Scientist: The target is a DUF7718 domain-containing protein from Candidatus Hakubella thermalkaliphila, possibly just one domain of it: MPTQEKWTNRLTHQDRIEVRITKRGKEVLHFSVQYLAEMAGDWKPIMRYDTAHGGPHMDISRPDGTAERRWLKISDPGVALNYAISDIQERWESYRAEYERGRRLK

The starting design is a 66-residue minibinder: NRFALLTEREARRRLRKTERHAKASGPSAEQLRKLEALRERMRRTGGRGFTERDFDSIFFVDESQQ

The predicted pose of the binder on its target:
């Protein structure tokens, strides 16, 4: 029977990662890993890795409401999950900066 | 910016991370060829001239520029 896990990793007072994982035993079936940043009192979703829509992918949000989707070539959900967490932990400042540039351009 | 040049140190670190993720993923023949090409290029250049996109391409499907 699949189980679900949910946890948050606070990067700073204004930056966090939210993780949701569906497992069967030790096997990862599905996941969502989202980076959120607080801007002007609101938590904004900046980007997300997840396994919806047929496989692992990354969605990068823009302030105008659009998003860019990039599909991962990593077929195993558990490996993709580890990749996603590692990527955000290393590059969240870059993702935030790019989103903030988009806000200035409107 | 995935097109911005990395420092030599950043490029070496990204290669090592890329190798670890590839090993964990059970990489395809195409991914192995790309990884070996990156290793050879790293050796030849000492880590100069790399961008994030060079490493991302191993794990992301190619996308058209819009």
């Amino acid at each position: 029977m699949p189980t679900q896990e949910k946890w948050t990793n606070r990067l700073t007072h204004q930056d966090r990662i939210e993780v949701r994982i569906t497992k069967r035993g030790k096997e990862v079936l599905h996941f969502s890993v989202q980076y959120l940043a607080e801007m002007a009192g609101d938590w904004k979703p900046i980007m997300r890795y997840d396994t919806a829509h047929g496989g692992p992918h990354m969605d990068i949000s823009r302030p105008d409401g659009t998003a860019e989707r990039r599909w991962l070539k990593i077929s195993d959900p558990g490996v993709a999950l580890n990749y996603a967490i590692s990527d955000i932990q290393e590059r969240w400042e870059s993702y935030r900066a790019e989103y903030e540039r988009g806000r200035r351009l409107k | 910016n995935r097109f911005a040049l990395l420092t030599e140190r950043e490029a070496r670190r990204r290669l090592r991370k890329t190798e670890r993720h590839a090993k964990a993923s059970g990489p395809s023949a195409e991914q192995l060829r790309k990884l070996e090409a990156l290793r050879e290029r790293m050796r030849r250049t000492g880590g100069r001239g790399f961008t994030e996109r060079d490493f991302d391409s191993i794990f992301f499907v190619d996308e058209s520029q819009q």

Where does it sit?

Colleague: Across the target's strand residues Met58 and Glu68 to Trp71, the loop from Leu72 to Ile74, and a helical face including Val79, Tyr83, Glu90 and Arg91. Every structure and outcome here is a prediction, with no measured affinity behind it.

Scientist: The first candidate has S25Q, E30K, F59Y and E63S. Binder Ser25 grazes target Ile74 and Val79, while Glu30 and Glu63 form salt bridges with target Lys73 and Arg70. Binder Phe59, in helix 3, rests against target Ile74 and Tyr83 and hydrogen-bonds to Lys73, backbone to backbone. Is predicted binding worse or better?

Colleague: Far worse, with no reliable placement. Losing salt bridges may contribute, but no swap can be singled out.

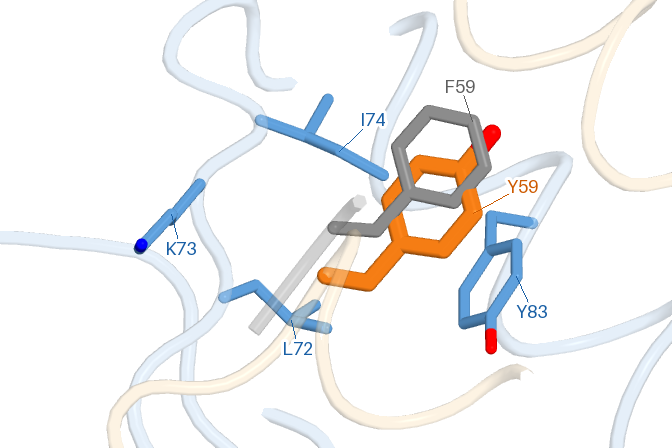
F59Y beside target Lys73, Ile74 and Tyr83, with the old side chain gray, the new one orange and target residues blue. These views use one predicted model apiece and draw its polar contacts as dashes; a bond that most other predictions lack is treated as absent in the text.

Scientist: Take R2Q and R13Y. Binder Arg2 pairs with target Glu68 and lies against Arg70; Arg13, in helix 1, pairs with target Glu90. How is the computed favourability of binding affected?

Colleague: Hardly at all, so the starting design stays. Gln2 only brushes Arg70, while Tyr13 contacts and hydrogen-bonds to Glu90. Neither salt bridge seems essential.

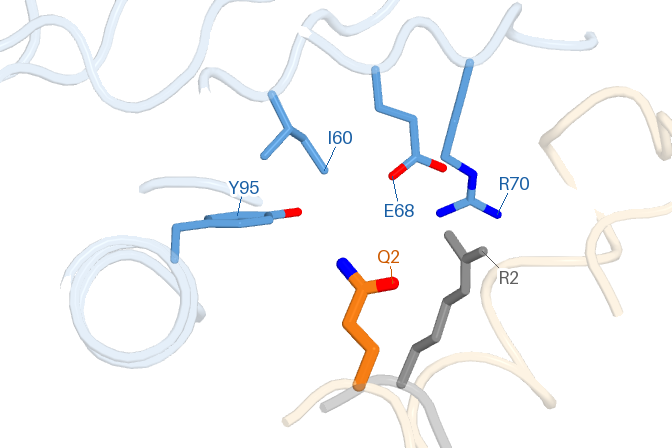
R2Q near target Glu68 and Arg70.

Scientist: Binder Lys17 also pairs with target Glu90, and loop residue Val61 lies against target Trp71, their backbones hydrogen-bonded. What consequence do K17H and V61W have?

Colleague: Essentially none is predicted, and neither is kept. His17 still touches Glu90, whose salt bridges shift to binder Arg20. Trp61 adds contact with target Leu72 and Lys73 and retains the backbone bond, which may matter more than side-chain size.

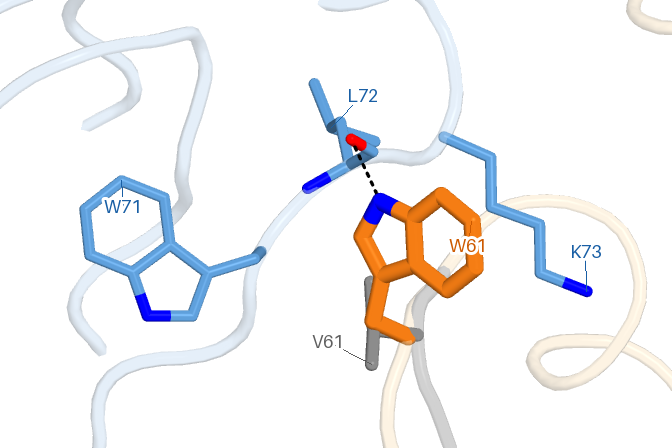
V61W with target Trp71, Leu72 and Lys73.

Scientist: Consider R2K, E30L, D56N and E63L. Binder Arg2, Glu30 and Glu63 pair with target Glu68, Lys73 and Arg70 respectively, and Asp56, in helix 3, with Arg70 and Arg91. Is the expected effect on affinity positive, negative or null?

Colleague: Strongly negative, leaving no dependable model of the complex. Stripping so much acid from opposite basic residues is a plausible cause.

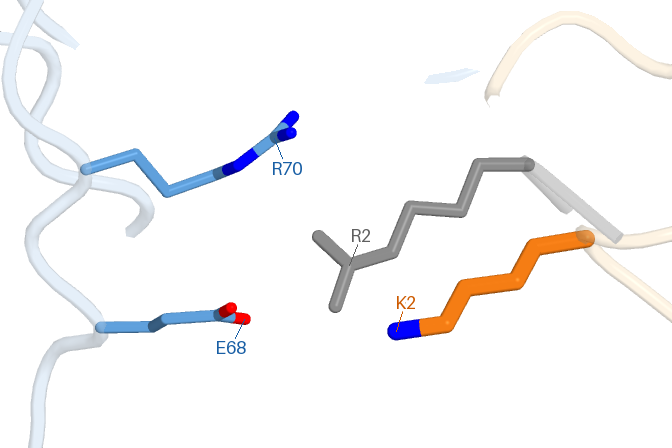
R2K near target Glu68 and Arg70.

Scientist: Binder Gln31 skims target Lys73, and loop residue Phe60 nestles among target Met58, Arg70, Leu72 and Tyr83. True or false: Q31F with F60Y would favor binding.

Colleague: False; they are predicted to disfavor it heavily, and the binder's position becomes uncertain. Tyrosine's hydroxyl may suit that largely nonpolar pocket poorly, though Q31F could also be responsible.

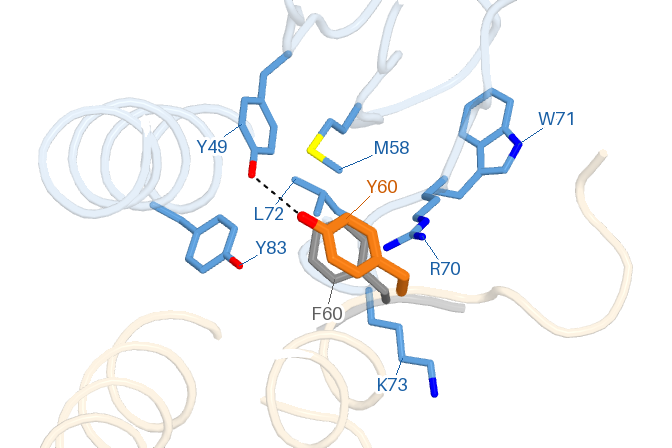
F60Y among target Met58, Arg70, Leu72 and Tyr83.

Scientist: F60D and V61D replace that same pocket residue and its neighbour on target Trp71. Worse or better?

Colleague: Much worse in the prediction, with no convincing docking. Burying carboxylates against nonpolar surfaces probably costs too much lost hydration.

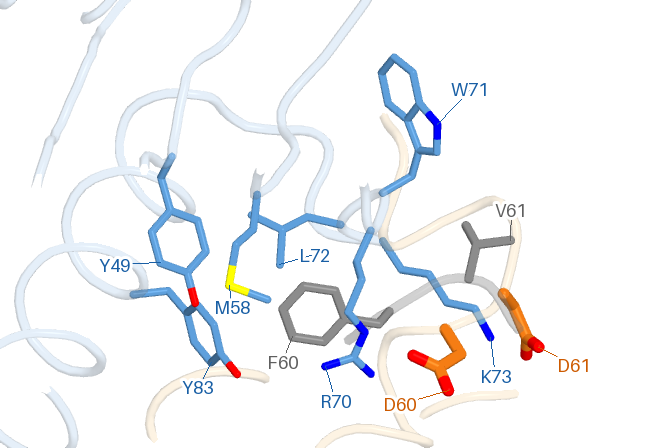
F60D and V61D by target Met58, Trp71 and Leu72.

Scientist: Binder His21, in helix 1, leans on target Tyr83, as does Phe59, which also covers Ile74. What happens to computed favourability with H21G and F59L?

Colleague: It drops sharply, and no arrangement is trustworthy. Both swaps remove rings beside Tyr83, and glycine may also loosen the helix.

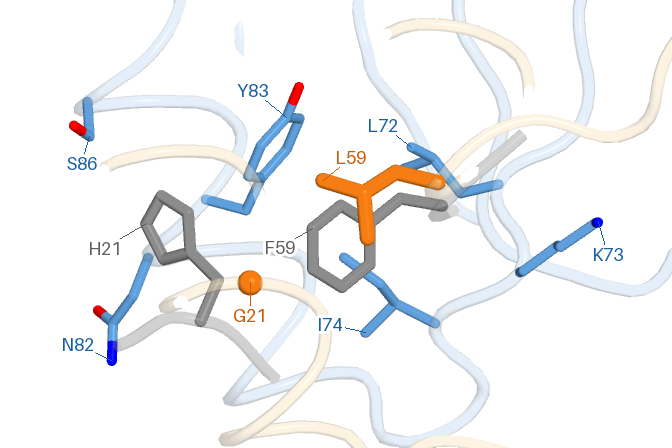
F59L and H21G near target Ile74 and Tyr83.

Scientist: Binder Glu30, in helix 2, pairs with target Lys73, and Glu52, in helix 3, with target Arg91. What follows from E30M and E52R?

Colleague: Predicted binding becomes far weaker, without a settled orientation. Arg52 would put positive charge beside Arg91, a likely penalty.

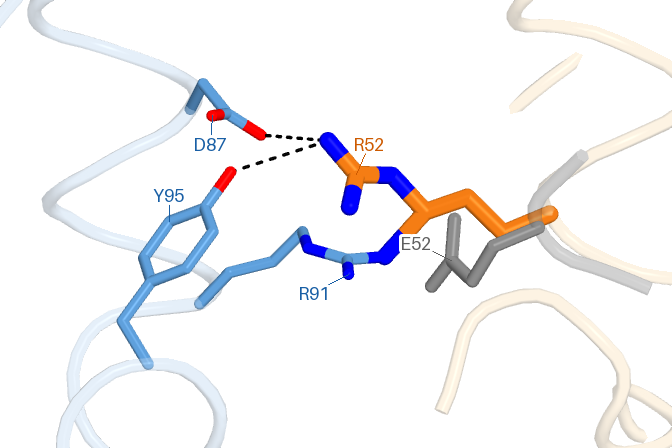
E52R near target Asp87, Arg91 and Tyr95.

Scientist: Take R14K and E52F. Binder Arg14 sits near the like-charged target Arg91, which Glu52 touches and pairs with. Positive, negative or null?

Colleague: Positive for predicted affinity, making this the best design so far. Lys14 pairs with target Glu90 in place of Arg13, Phe52 lies across Glu90 and Arg91, and Phe60 also reaches target Tyr49. Relieved repulsion and a ring covering long side chains could both help.

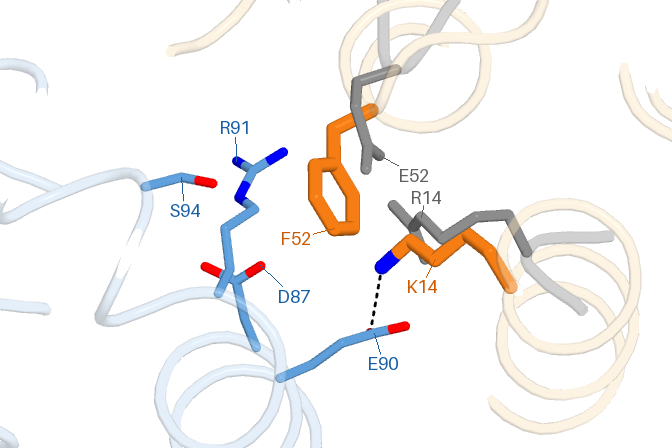
E52F and R14K with target Glu90 and Arg91.

Scientist: In that design, binder Ser25 contacts target Ile74, and Phe52 covers Glu90 and Arg91. True or false: S25G with F52R would favor binding.

Colleague: False; modelled binding suffers greatly. Gly25 just grazes target Val79, and Arg52 touches Arg91 but no longer Glu90. Like charges are again suspect, although glycine could weaken helix 1.

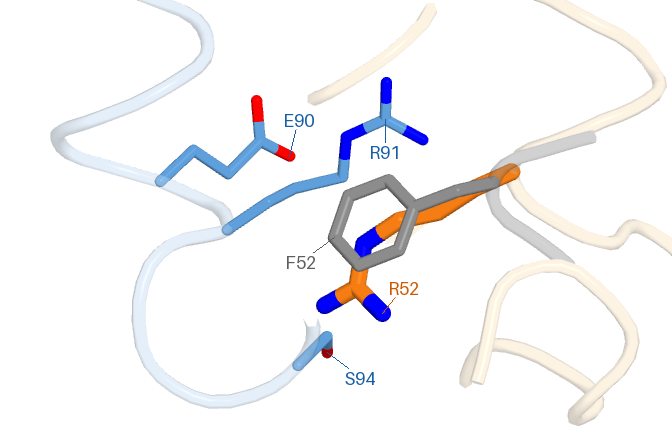
F52R beside target Glu90, Arg91 and Ser94.

Scientist: What about R2W and F60Y, where binder Arg2 pairs with target Glu68 and Phe60 fills the pocket by target Met58 and Leu72? Worse or better?

Colleague: Predicted to be far worse, with no credible complex. Tyr60 again accompanies a collapse, though Trp2 isn't cleared.

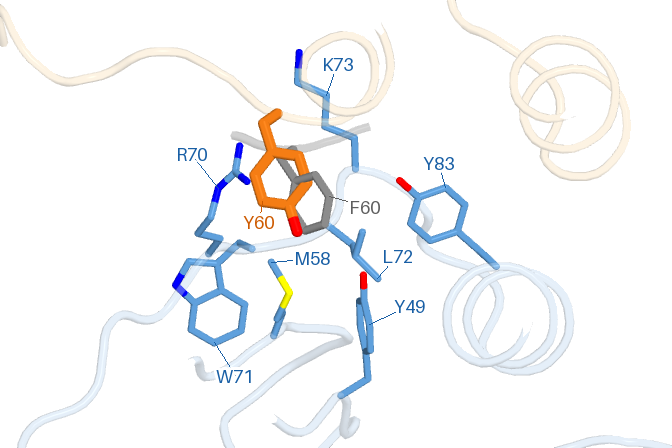
F60Y among target Tyr49, Met58, Leu72 and Tyr83.

Scientist: R2L also replaces target Glu68's partner, and comes with S57A, whose serine brushes target Lys73. How does computed favourability respond?

Colleague: It stays about level, and neither is adopted. Leu2 settles against target Ser94 and Tyr95, perhaps offsetting the lost salt bridge, while Ala57 remains peripheral.

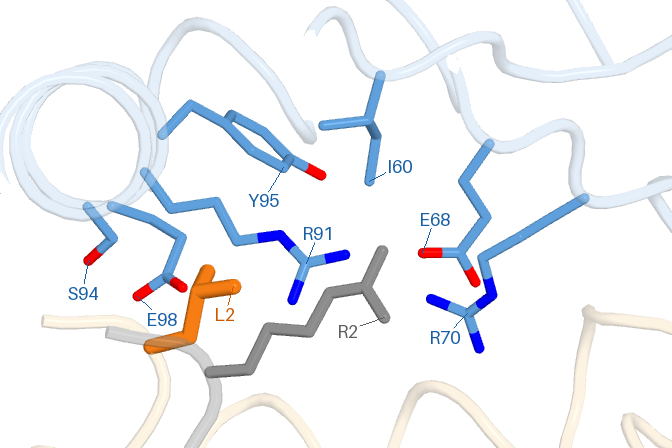
R2L near target Glu68, Ser94 and Tyr95.

Scientist: Binder Asp56 bridges target Arg70 and Arg91, while loop residue Asp62 has no lasting contact. What consequence do D56E and D62P have?

Colleague: Predicted binding becomes stronger, and both join the best design so far. Glu56 keeps the bridges, and Pro62 lightly touches target Lys73. The contacts explain little; longer reach or a stiffer loop might help.

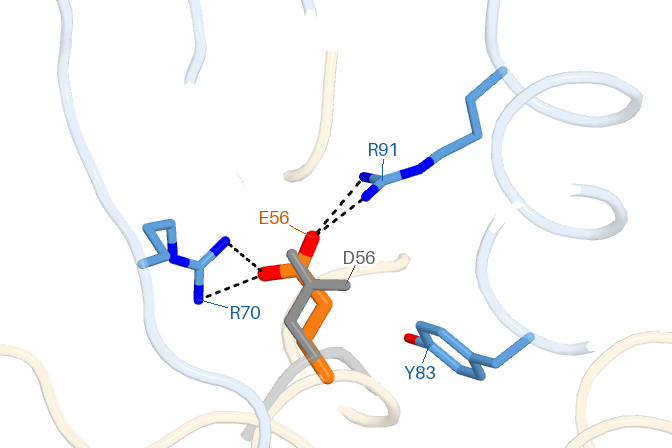
D56E with target Arg70, Tyr83 and Arg91.

Scientist: Binder Ser25 now just skims target Ile74 and Val79, and the terminal Gln66 skims Trp71. Is the expected effect of S25E and Q66D positive, negative or null?

Colleague: Strongly negative. Asp66 loses contact, yet Glu25 touches target Ile74, Ser75, Asp76 and Val79, hydrogen-bonding to Ser75. An acid beside Asp76 may cost more than those contacts repay.

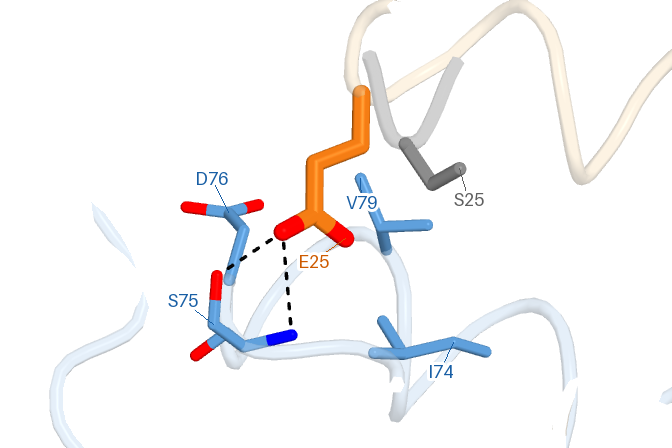
S25E beside target Ile74, Ser75, Asp76 and Val79.

Scientist: Consider S57N, F60Y, E63A and Q66Y. Binder Ser57 and Gln66 graze target Lys73 and Trp71, Phe60 occupies the pocket, and Glu63 now sits near the like-charged target Glu68. True or false: these would favor binding.

Colleague: False; predicted binding deteriorates badly, and placement is unreliable. Tyr60 is the recurring suspect, though it never appears alone.

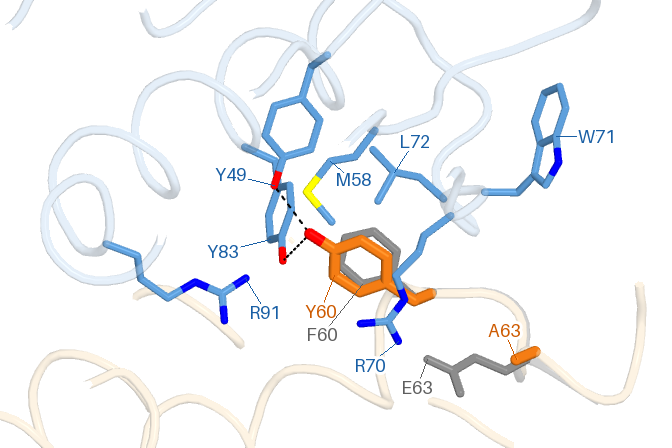
F60Y and E63A near target Met58, Arg70, Leu72 and Tyr83.

Scientist: Take E10Q, K17I, F60L and E63P. Binder Glu10 makes no steady contact, Lys17 now only brushes target Ser86 and Glu90, Phe60 fills the pocket, and Glu63 neighbours target Glu68. Worse or better?

Colleague: Better, as predicted binding goes, so all are carried forward. Gln10 and Ile17 remain peripheral. Leu60 keeps target Met58, Arg70 and Leu72 but leaves Tyr49 and Tyr83, and Pro63 rests on Arg70. Binder Gln31, Ser57 and Val61 gain hydrogen bonds involving backbone atoms, while Glu30 loses its salt bridge. Less repulsion and a better-seated loop may explain it, but the credit can't be divided.

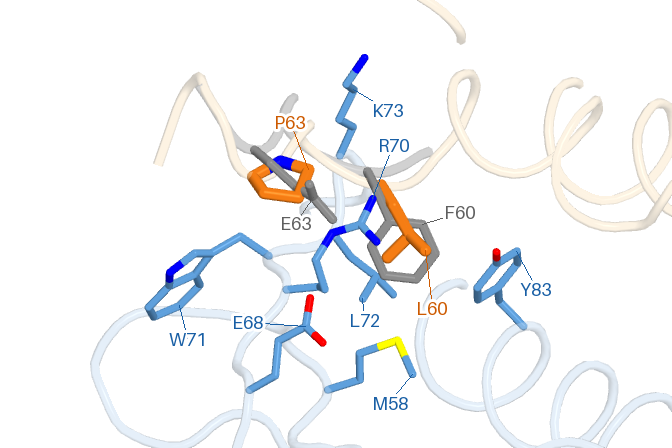
F60L and E63P with target Met58, Glu68, Arg70 and Leu72.

Scientist: Consider N1K, K14R, K34H and L60K. Binder Asn1 has no stable contact, Lys14 pairs with target Glu90, Lys34 lies near target Lys73, and Leu60 sits in the pocket. How is computed favourability affected?

Colleague: It falls steeply, with no clear binding position. Burying lysine beside target Arg70 seems the likeliest cause, though the other swaps could contribute.

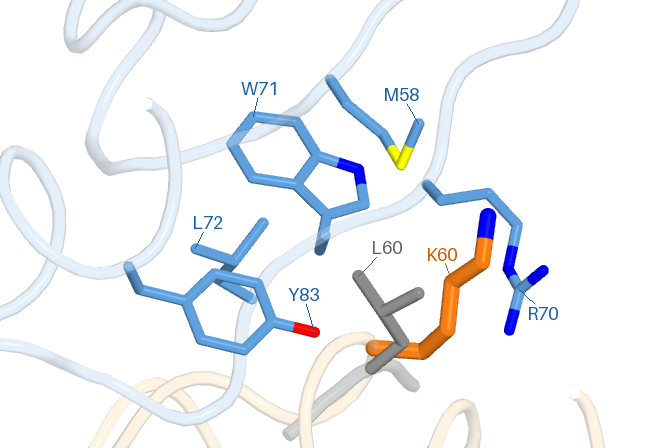
L60K among target Met58, Arg70 and Leu72.

Scientist: Which design comes out best overall?

Colleague: The one carrying E10Q, R14K, K17I, E52F, D56E, F60L, D62P and E63P. It has a confidently modelled interface and is predicted to bind far better than the start: NRFALLTERQARRKLRITERHAKASGPSAEQLRKLEALRERMRRTGGRGFTFRDFESIFLVPPSQQ

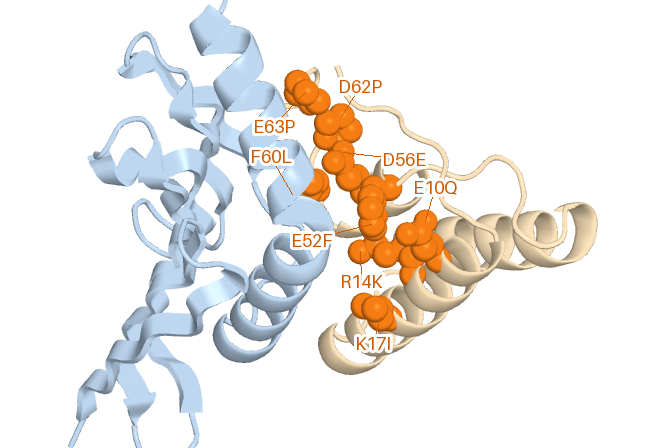
The final complex, with the target pale blue, the binder pale orange and the side chains that differ from the start as orange spheres.

Scientist: So what does this target want from a binder?

Colleague: The predictions favor a nonpolar side chain, leucine or phenylalanine, at binder position 60, against target Met58, Arg70 and Leu72. Beside it, Phe59 and Val61 make backbone hydrogen bonds to target Lys73 and Trp71, while Phe59 and His21 cover target Tyr83. Prolines at 62 and 63 suit the binder's loop. Along the target's helical face, the favored arrangement has an acid at binder 56 bridging Arg70 and Arg91, phenylalanine at 52 over Glu90 and Arg91, and lysine at 14 pairing with Glu90.

They argue against charge or tyrosine at binder 60, arginine at 52, glutamate at 25, shrinking the rings at 21 and 59, and removing several acids together. Since every candidate combines swaps, each of these preferences remains an inference.